The target is a DUF4222 domain-containing protein from the TACK group of archaea, and the chain shown may be one domain of it. The site lies mostly on its strands, where M21, L33, F50 and I51 offer greasy surface. Charged residues sit around them: E19, E22 and E31 on strands, R53 in a loop, E57 and R61 on a helix.

The binder is a nanobody, numbered straight along the chain shown. Its CDR1, CDR2 and CDR3 loops and part of its framework face the target. Every structure and every binding result here is computed from modelled complexes; nothing has been measured.

Target sequence: MPRAPQSFTVRDVIVEIVEVMEHRTFTGQREYLVAYRIRDGRFISPVAHFICRSEQEFRRRLNEVVDHYYTLKPMLRGR

Starting nanobody: QVQLQESGGGLVQAGGSLRLSCAASGSTSRIIRMGWYRQAPGKEREFVAGIFSDGRTSYADSVKGRFTISRDNDTVYLQMNSLKPEDTAVYYCAAIVRRRSSPTTVTSYWGQGTQVTVSS

Here is the predicted structure of the unmutated complex.
Amino acid sequence: MPRAPQSFTVRDVIVEIVEVMEHRTFTGQREYLVAYRIRDGRFISPVAHFICRSEQEFRRRLNEVVDHYYTLKPMLRGR
Amino acid sequence: QVQLQESGGGLVQAGGSLRLSCAASGSTSRIIRMGWYRQAPGKEREFVAGIFSDGRTSYADSVKGRFTISRDNDTVYLQMNSLKPEDTAVYYCAAIVRRRSSPTTVTSYWGQGTQVTVSS
Repeated sequence: MPRAPQSFTVRDVIVEIVEVMEHRTFTGQREYLVAYRIRDGRFISPVAHFICRSEQEFRRRLNEVVDHYYTLKPMLRGR
Repeated sequence: QVQLQESGGGLVQAGGSLRLSCAASGSTSRIIRMGWYRQAPGKEREFVAGIFSDGRTSYADSVKGRFTISRDNDTVYLQMNSLKPEDTAVYYCAAIVRRRSSPTTVTSYWGQGTQVTVSS
């Protein structure tokens, strides 16, 4: 699992990992709560969070939060 | 659905102590973690300390041994000892809530922030 601080380039943006917190669910499953922000040039997103349970799921979450950012980018950048 | 109210900030001399409080209200049953972040002028918001609903705690390296997070029901506290000028920041409470519709999805709620100023 990734650790903070660490950054990942996804498409044309950087996802910065602010914190990774491991805990267990009631059923004993290991989960990670990940705090992140997106950096796109001079733009820096607010800190947000996601949950993942594996390295593969972590990578899927990174793609999802970046995909969501791109759906919002035209409104944030103005046209 | 979750409202956070912070208190306890202020001005203190280096070496002093402050205790921050954050009371959560509203739909609090799905809060999995509460914690503190801070943001100094010209810097990005950084993690300080967090506490899970099961009581497990975590701390940023820069505050370990000096800060203690604790919880009483839906109120979390941050005891800050041996304060340094570099601890000067706006401190934000955060609550992480597991969504009812998707148990692998969370929503974050933030307080308004409370200023902590540590003079040399």

Each variant is built on the best design so far, which at first is the starting nanobody.

**Variant 1: positions 56, 98 and 104**

Q: Three swaps come together: R56->H in CDR2, and R98->N and T104->W in CDR3. R56 hydrogen-bonds to the backbone of the target's E22, R98 forms a salt bridge with E31, and T104 hydrogen-bonds to R61. Which direction does the predicted affinity for the target move?

A: Downward, so the starting nanobody stays the best design so far. W104 gains contact with the target's R53, E57 and R61, plus a backbone-to-backbone hydrogen bond with I51. But H56 only grazes M21, E22 and H23, and N98 holds nothing steadily. Losing the charge pair with E31 is a likely cost, though three swaps made together can't be separated.

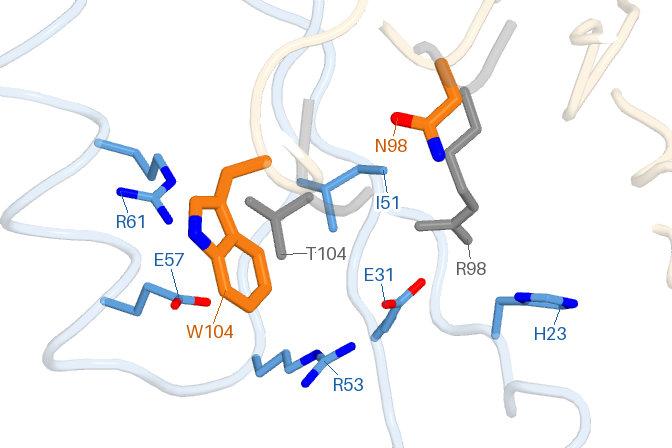
R56->H, R98->N and T104->W, showing positions 98 and 104 near target residues H23, E31, I51, R53, E57 and R61; old side chains are gray, new ones orange and the target's residues blue. Dashes in these pictures mark polar contacts in a single prediction; a bond that most other predictions lack is treated as absent in the text.

**Variant 2: position 108**

Q: S108, late in CDR3, hydrogen-bonds to the target's H49. In which direction does S108->E push predicted binding?

A: Downward; the swap is dropped. E108 lies against the target's A48 and hydrogen-bonds to the backbone of H49, so the position still makes contact. Elsewhere, the binder's R33 loses its salt bridge with E19 and V106 loses F50. Perhaps a longer, charged side chain disturbs a spot that a small polar one fits.

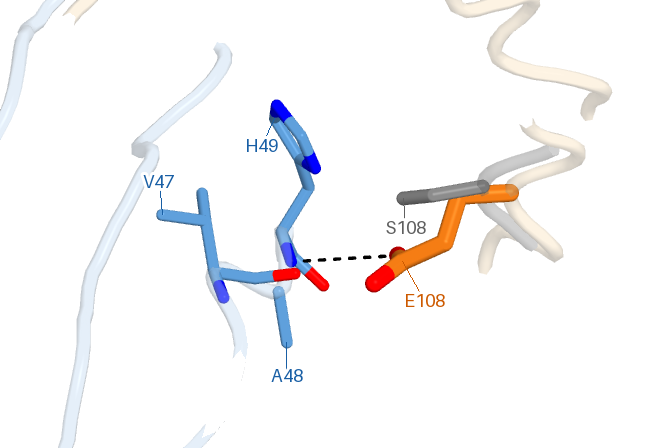
S108->E beside target residues V47, A48 and H49.

**Variant 3: positions 52, 103 and 106**

Q: The swaps are F52->I in CDR2, with P103->D and V106->A in CDR3. F52 lies against the target's M21, H23 and L33. P103 brushes I51, and V106 covers H49, F50 and I51. Is this a variant I'd regret ordering, binding-wise?

A: Probably; binding is predicted to get worse, and the starting nanobody stays in place. I52 keeps M21 and H23 but loses L33, A106 loses F50, and D103 makes only slight contact with I51 and R53. Two greasy side chains have shrunk, which likely costs hydrophobic contact, but the share of each swap is unknown.

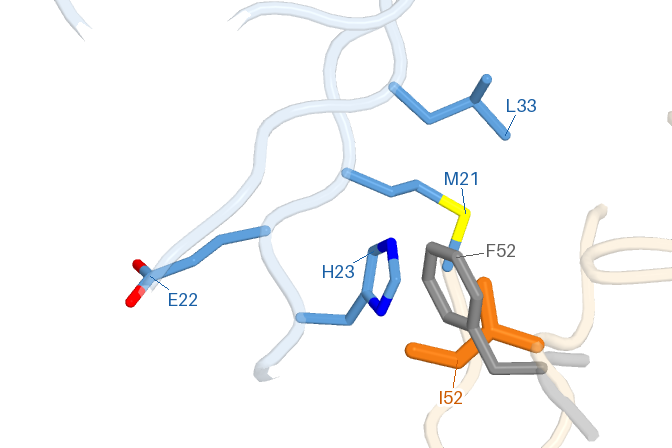
F52->I beside target residues M21, E22, H23 and L33.

**Variant 4: positions 52, 104 and 106**

Q: Now F52->L, T104->N and V106->F go in together. In the best design so far, F52 covers the target's M21, H23 and L33, T104 hydrogen-bonds to R61, and V106 sits on H49, F50 and I51. Hypothetically, would these swaps make the binder worse at binding the target or better?

A: Much worse, by prediction, so none is kept. The model settles on no reliable placement for this variant, so there are no new contacts to read. One possible reason is a poor fit of the bulkier F106, but L52 or N104 could equally be involved.

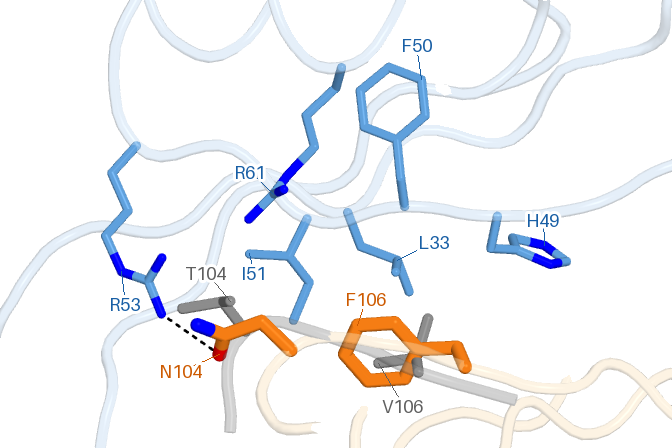
V106->F and T104->N near target residues L33, H49, F50, I51, R53 and R61.

**Variant 5: positions 52, 58 and 98**

Q: This variant carries F52->Y and S58->L in CDR2 and R98->N in CDR3. F52 rests on the target's M21, H23 and L33, S58 hydrogen-bonds to E19, and R98 pairs with E31. Is predicted binding impaired?

A: Yes, heavily, and the starting nanobody remains the best design so far. Again the modelled placement can't be trusted, so new contacts go unreported. N98 carries no charge to pair with E31, and L58 can't hydrogen-bond to E19 through its side chain. Either loss may matter; the trial doesn't say which.

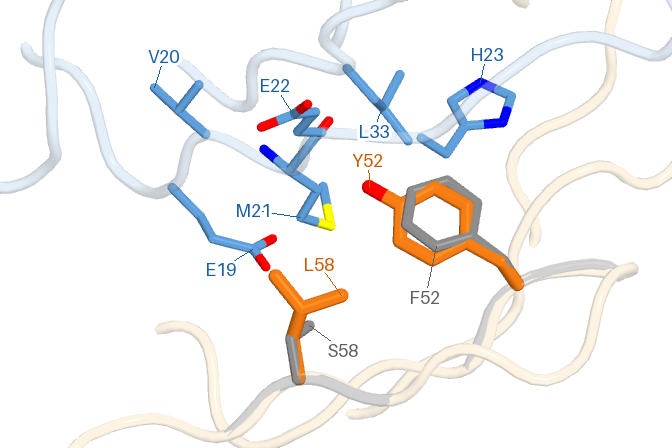
F52->Y and S58->L, with the variant laid onto the earlier design's pose, near target residues E19, V20, M21, E22, H23 and L33.

**Variant 6: position 54**

Q: D54 in CDR2 has no steady contact with the target. Which direction does the predicted affinity move with D54->T?

A: Upward. T54 is carried forward as part of the new best design so far. The visible change is tiny: T54 just reaches the target's R24. That is too little to explain the gain, so the cause stays open.

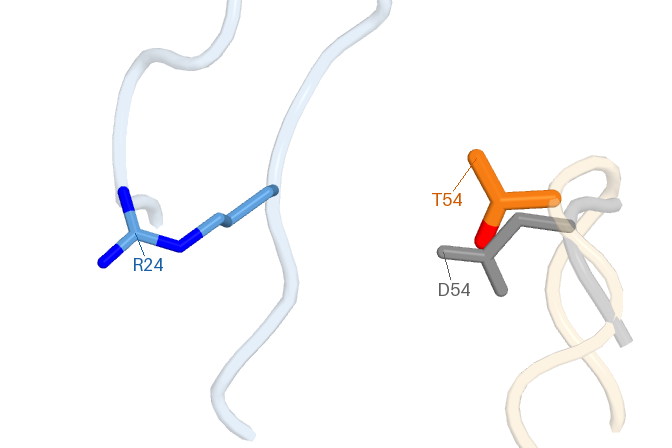
D54->T beside target residue R24.

**Variant 7: position 108**

Q: S108, hydrogen-bonded to the target's H49, is changed again, this time by S108->D. In which direction does the swap push predicted binding?

A: Downward, and by a large margin; S108 stays. D108 finds no steady partner on the target. Nearby, V106 loses F50 and the framework's W110 loses H49. D is close to S in size, so its negative charge is the likelier problem here.

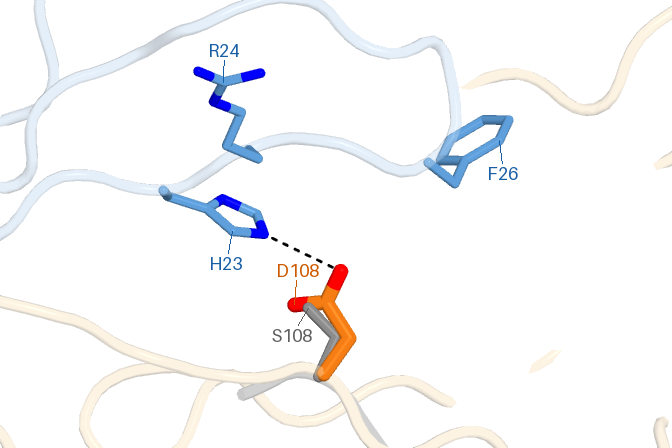
S108->D, with the old binder laid onto the new pose, near target residues H23, R24 and F26.

**Variant 8: position 33**

Q: R33 in CDR1 forms a salt bridge with the target's E19 and also lies against M21 and L33. Is R33->Y something I'd regret ordering, binding-wise?

A: No, it is predicted to improve binding. Y33 joins T54 in the best design so far. The salt bridge with E19 is gone, but Y33 keeps both M21 and L33, and the binder's Y37 now reaches V47. An aromatic ring probably suits these two greasy residues better than a charged chain does.

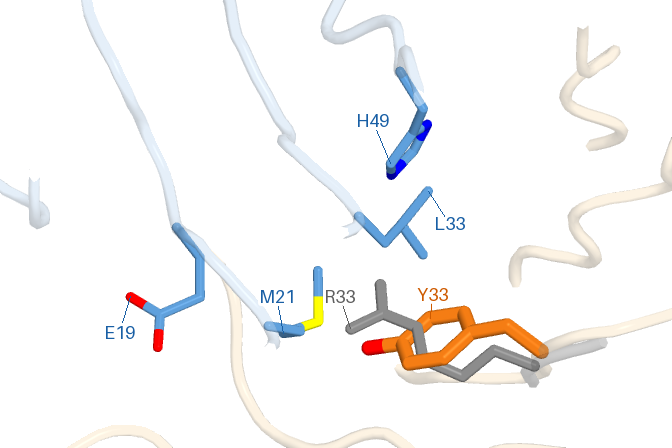
R33->Y near target residues E19, M21, L33 and H49.

**Variant 9: position 104**

Q: T104 in CDR3 touches the target's R53 and hydrogen-bonds to R61. Hypothetically, would T104->V make this binder worse at binding the target or better?

A: Neither, by prediction; the two rank about the same, and T104 stays. V104 gives up the hydrogen bond and leans on I51 and R61 instead. Greasy contact may be making up for the polar one.

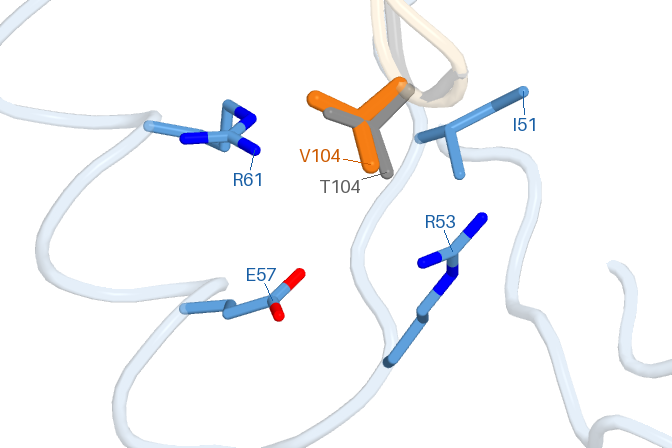
T104->V near target residues I51, R53, E57 and R61.

**Variant 10: positions 52, 53 and 98**

Q: The swaps are F52->Y and S53->G in CDR2 and R98->K in CDR3. F52 covers the target's M21, H23 and L33, S53 brushes F26, and R98 pairs with E31 while sitting near the like-charged R53. Is predicted binding impaired by the three together?

A: Yes, severely; all three are dropped. Yet Y52 keeps its neighbours and adds a hydrogen bond to the backbone of L33, and K98 still pairs with E31. G53 loses its light touch, and Y37, T54 and T104 each lose a contact. These small losses don't account for so large a drop.

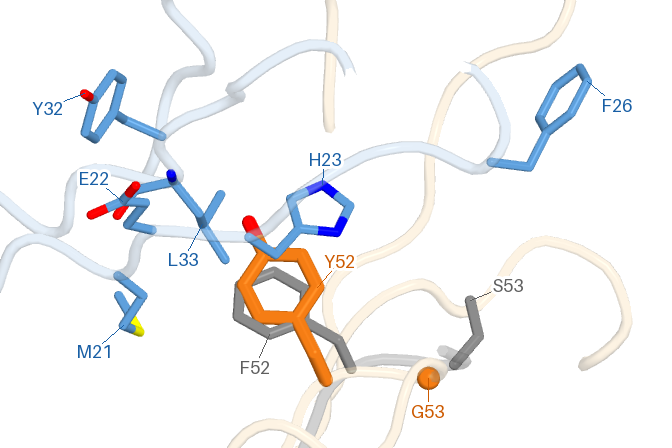
F52->Y and S53->G near target residues M21, E22, H23, F26, Y32 and L33.

**Variant 11: position 104**

Q: T104, touching the target's R53 and hydrogen-bonded to R61, is now replaced by a large aromatic. Which direction does the predicted affinity move with T104->Y?

A: Nowhere; it stays about where it was, and T104 is kept. Y104 hydrogen-bonds to R53 and E57, lies against R53, E57 and R61, and pairs backbone to backbone with I51. The contacts don't show why so many additions bring no gain.

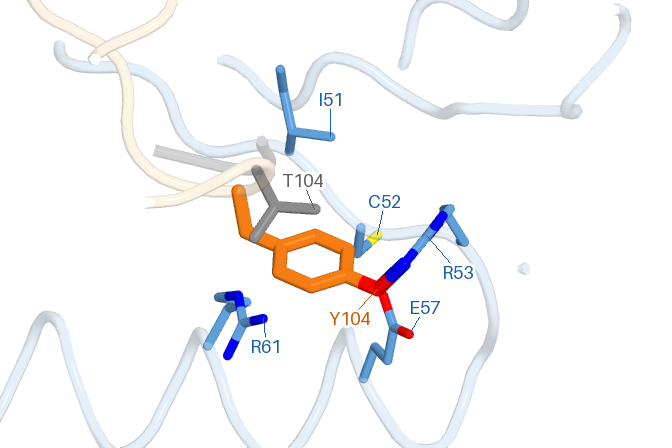
T104->Y near target residues I51, C52, R53, E57 and R61.

**Variant 12: position 56**

Q: In the best design so far, R56 in CDR2 lies against the target's H23. In which direction does R56->P push predicted binding?

A: Nowhere clear; the ranking is about the same, and R56 stays. P56 only skims E22 and H23. F52 picks up E22 and T54 hydrogen-bonds to the backbone of R24, while T104 loses R53. The arginine's charge is apparently not essential here.

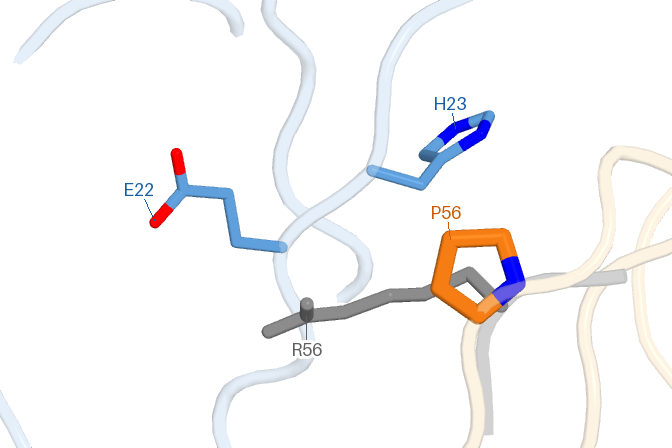
R56->P beside target residues E22 and H23.

**Variant 13: positions 103, 104 and 106**

Q: Three CDR3 swaps arrive together: P103->E, T104->R and V106->I. P103 grazes the target's E31 and R53, T104 touches R53 and hydrogen-bonds to R61, and V106 covers H49 and I51. Is this a variant I'd regret ordering, binding-wise?

A: No, predicted binding improves, and all three swaps join T54 and Y33 in the best design so far. R104 forms a salt bridge with E57 and a hydrogen bond from its own backbone to R61, despite the like charges of R53 and R60 nearby. I106 covers F50 as well as H49 and I51. E103 makes only light contact with I51 and R53. The larger greasy contact and the new charge pair are both plausible sources of the gain, with no way yet to divide it.

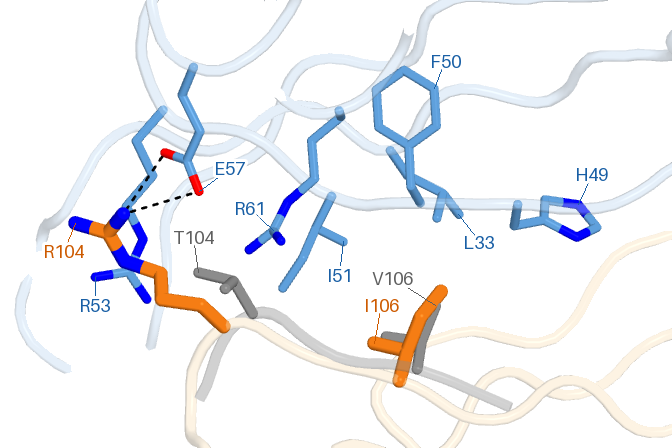
T104->R and V106->I near target residues L33, H49, F50, I51, R53, E57 and R61.

**Variant 14: positions 52, 98 and 104**

Q: F52->Y, R98->G and R104->E are made together. F52 covers the target's M21, H23 and L33, R98 pairs with E31, and R104 pairs with E57 and touches R53. Hypothetically, would this make the binder worse at binding the target or better?

A: Far worse, by prediction; the earlier residues stay. No dependable placement emerges, so new contacts can't be described. G98 can't pair with E31, and E104 has the same charge as E57, so lost charge pairing is a fair suspicion.

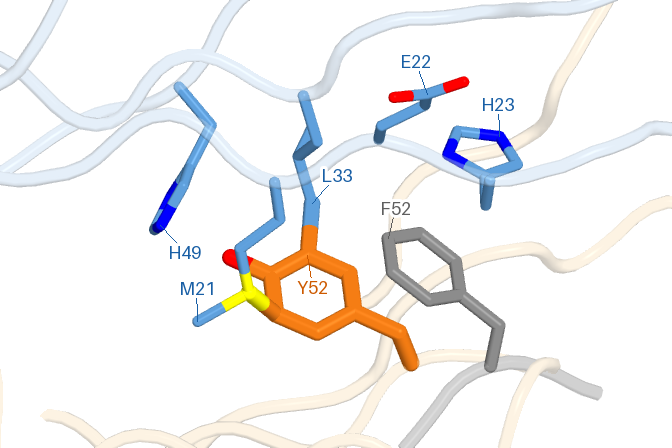
F52->Y near target residues M21, E22, H23, L33 and H49.

**Variant 15: position 104**

Q: R104 holds a salt bridge with the target's E57, touches R53 and hydrogen-bonds to R61 through its backbone. Is predicted binding impaired by R104->N?

A: No, it is roughly preserved, though without a gain, so R104 stays. N104 hydrogen-bonds to R53 and keeps the backbone bond to R61, but the salt bridge is gone. That pairing with E57 therefore looks dispensable.

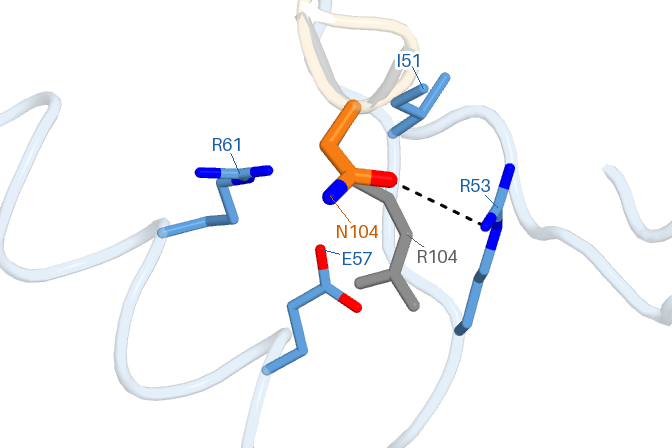
R104->N near target residues I51, R53, E57 and R61.

**Variant 16: positions 33, 56 and 106**

Q: Y33->R, R56->G and I106->V go in together, restoring the starting residues at 33 and 106. Y33 lies on the target's M21 and L33, R56 on H23, and I106 on H49, F50 and I51. Which direction does the predicted affinity move?

A: Downward, by a lot; Y33, R56 and I106 are kept. The binder sits differently on the target: R33 now meets I51, V106 meets M21 and H23, and G56 holds nothing steadily. Less greasy surface at 33 and 106 may contribute, but the swaps can't be told apart.

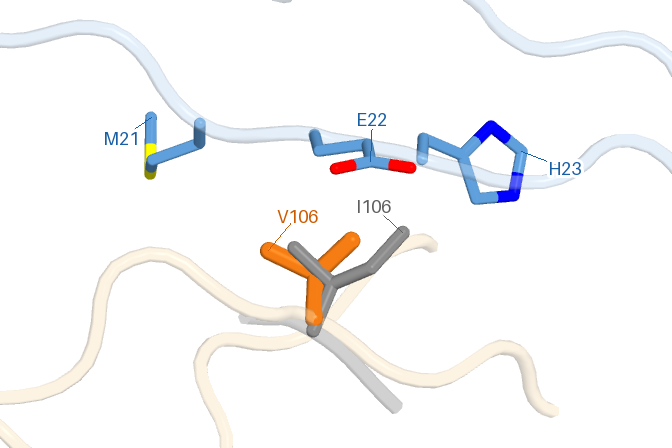
I106->V, with the old binder laid onto the new pose, near target residues M21, E22 and H23.

**Variant 17: position 98**

Q: R98 in CDR3 forms a salt bridge with the target's E31, with R53 also close by. In which direction does R98->E push predicted binding?

A: Downward, and far; R98 stays. The model gives no placement worth reading for contacts. The likely reason is simple: E98 would bring a negative charge towards E31, where a positive one had been paired.

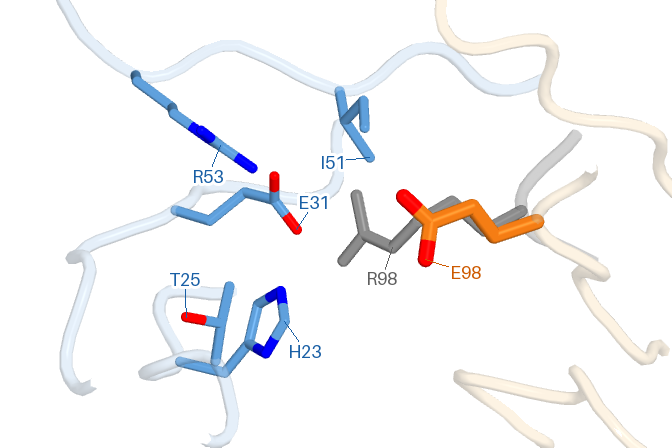
R98->E, with the variant laid onto the earlier design's pose, near target residues H23, T25, E31, I51 and R53.

**The design that stands**

The overall best is the design from variant 13, carrying R33->Y, D54->T, P103->E, T104->R and V106->I. It is predicted to bind far better than the starting nanobody.

Final nanobody: QVQLQESGGGLVQAGGSLRLSCAASGSTSRIIYMGWYRQAPGKEREFVAGIFSTGRTSYADSVKGRFTISRDNDTVYLQMNSLKPEDTAVYYCAAIVRRRSSERTITSYWGQGTQVTVSS

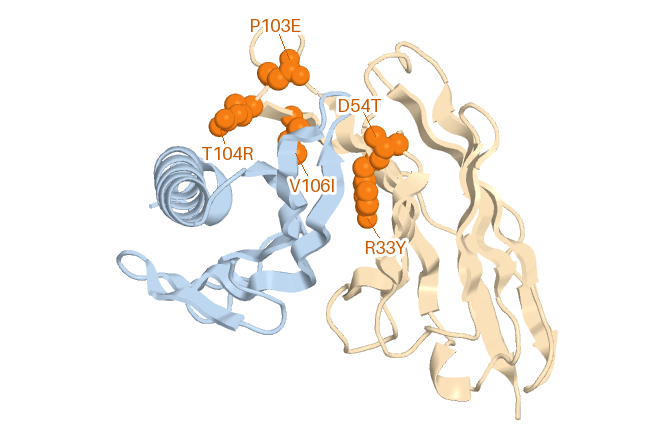
The whole final complex, with the target pale blue, the binder pale orange and the side chains that differ from the start as orange spheres.

**What this target wants from a binder**

The predictions favor a greasy core with a few well-placed polar contacts. At 33, an aromatic Y against the target's M21 and L33 beats R, even at the cost of a salt bridge with E19. At 52, keep F on M21, H23 and L33: every variant replacing it with I, L or Y ranks lower, though always alongside other swaps. At 106, I over H49, F50 and I51 belongs to the best design; A, F and a return to V appear only in losing groups.

Position 98 needs a positive charge facing E31. E fails badly there on its own, while N and G fail in company. K keeps the salt bridge but also sits in a losing group, so R is the safer choice. Position 108 wants the small, uncharged S near H49; both acids, D and E, lose when tried alone.

Other positions are more forgiving. At 104, V and Y match T, and N matches R. At 56, P matches R. T is preferred to D at 54, for reasons the contacts leave unclear. The framework residues Y37, E44, R45, F47 and W110 also touch the target but were never varied, so keeping them is caution, not a tested lesson.

Above all, avoid acids at 98 and 108, and avoid trimming the greasy contacts at 52 and 106.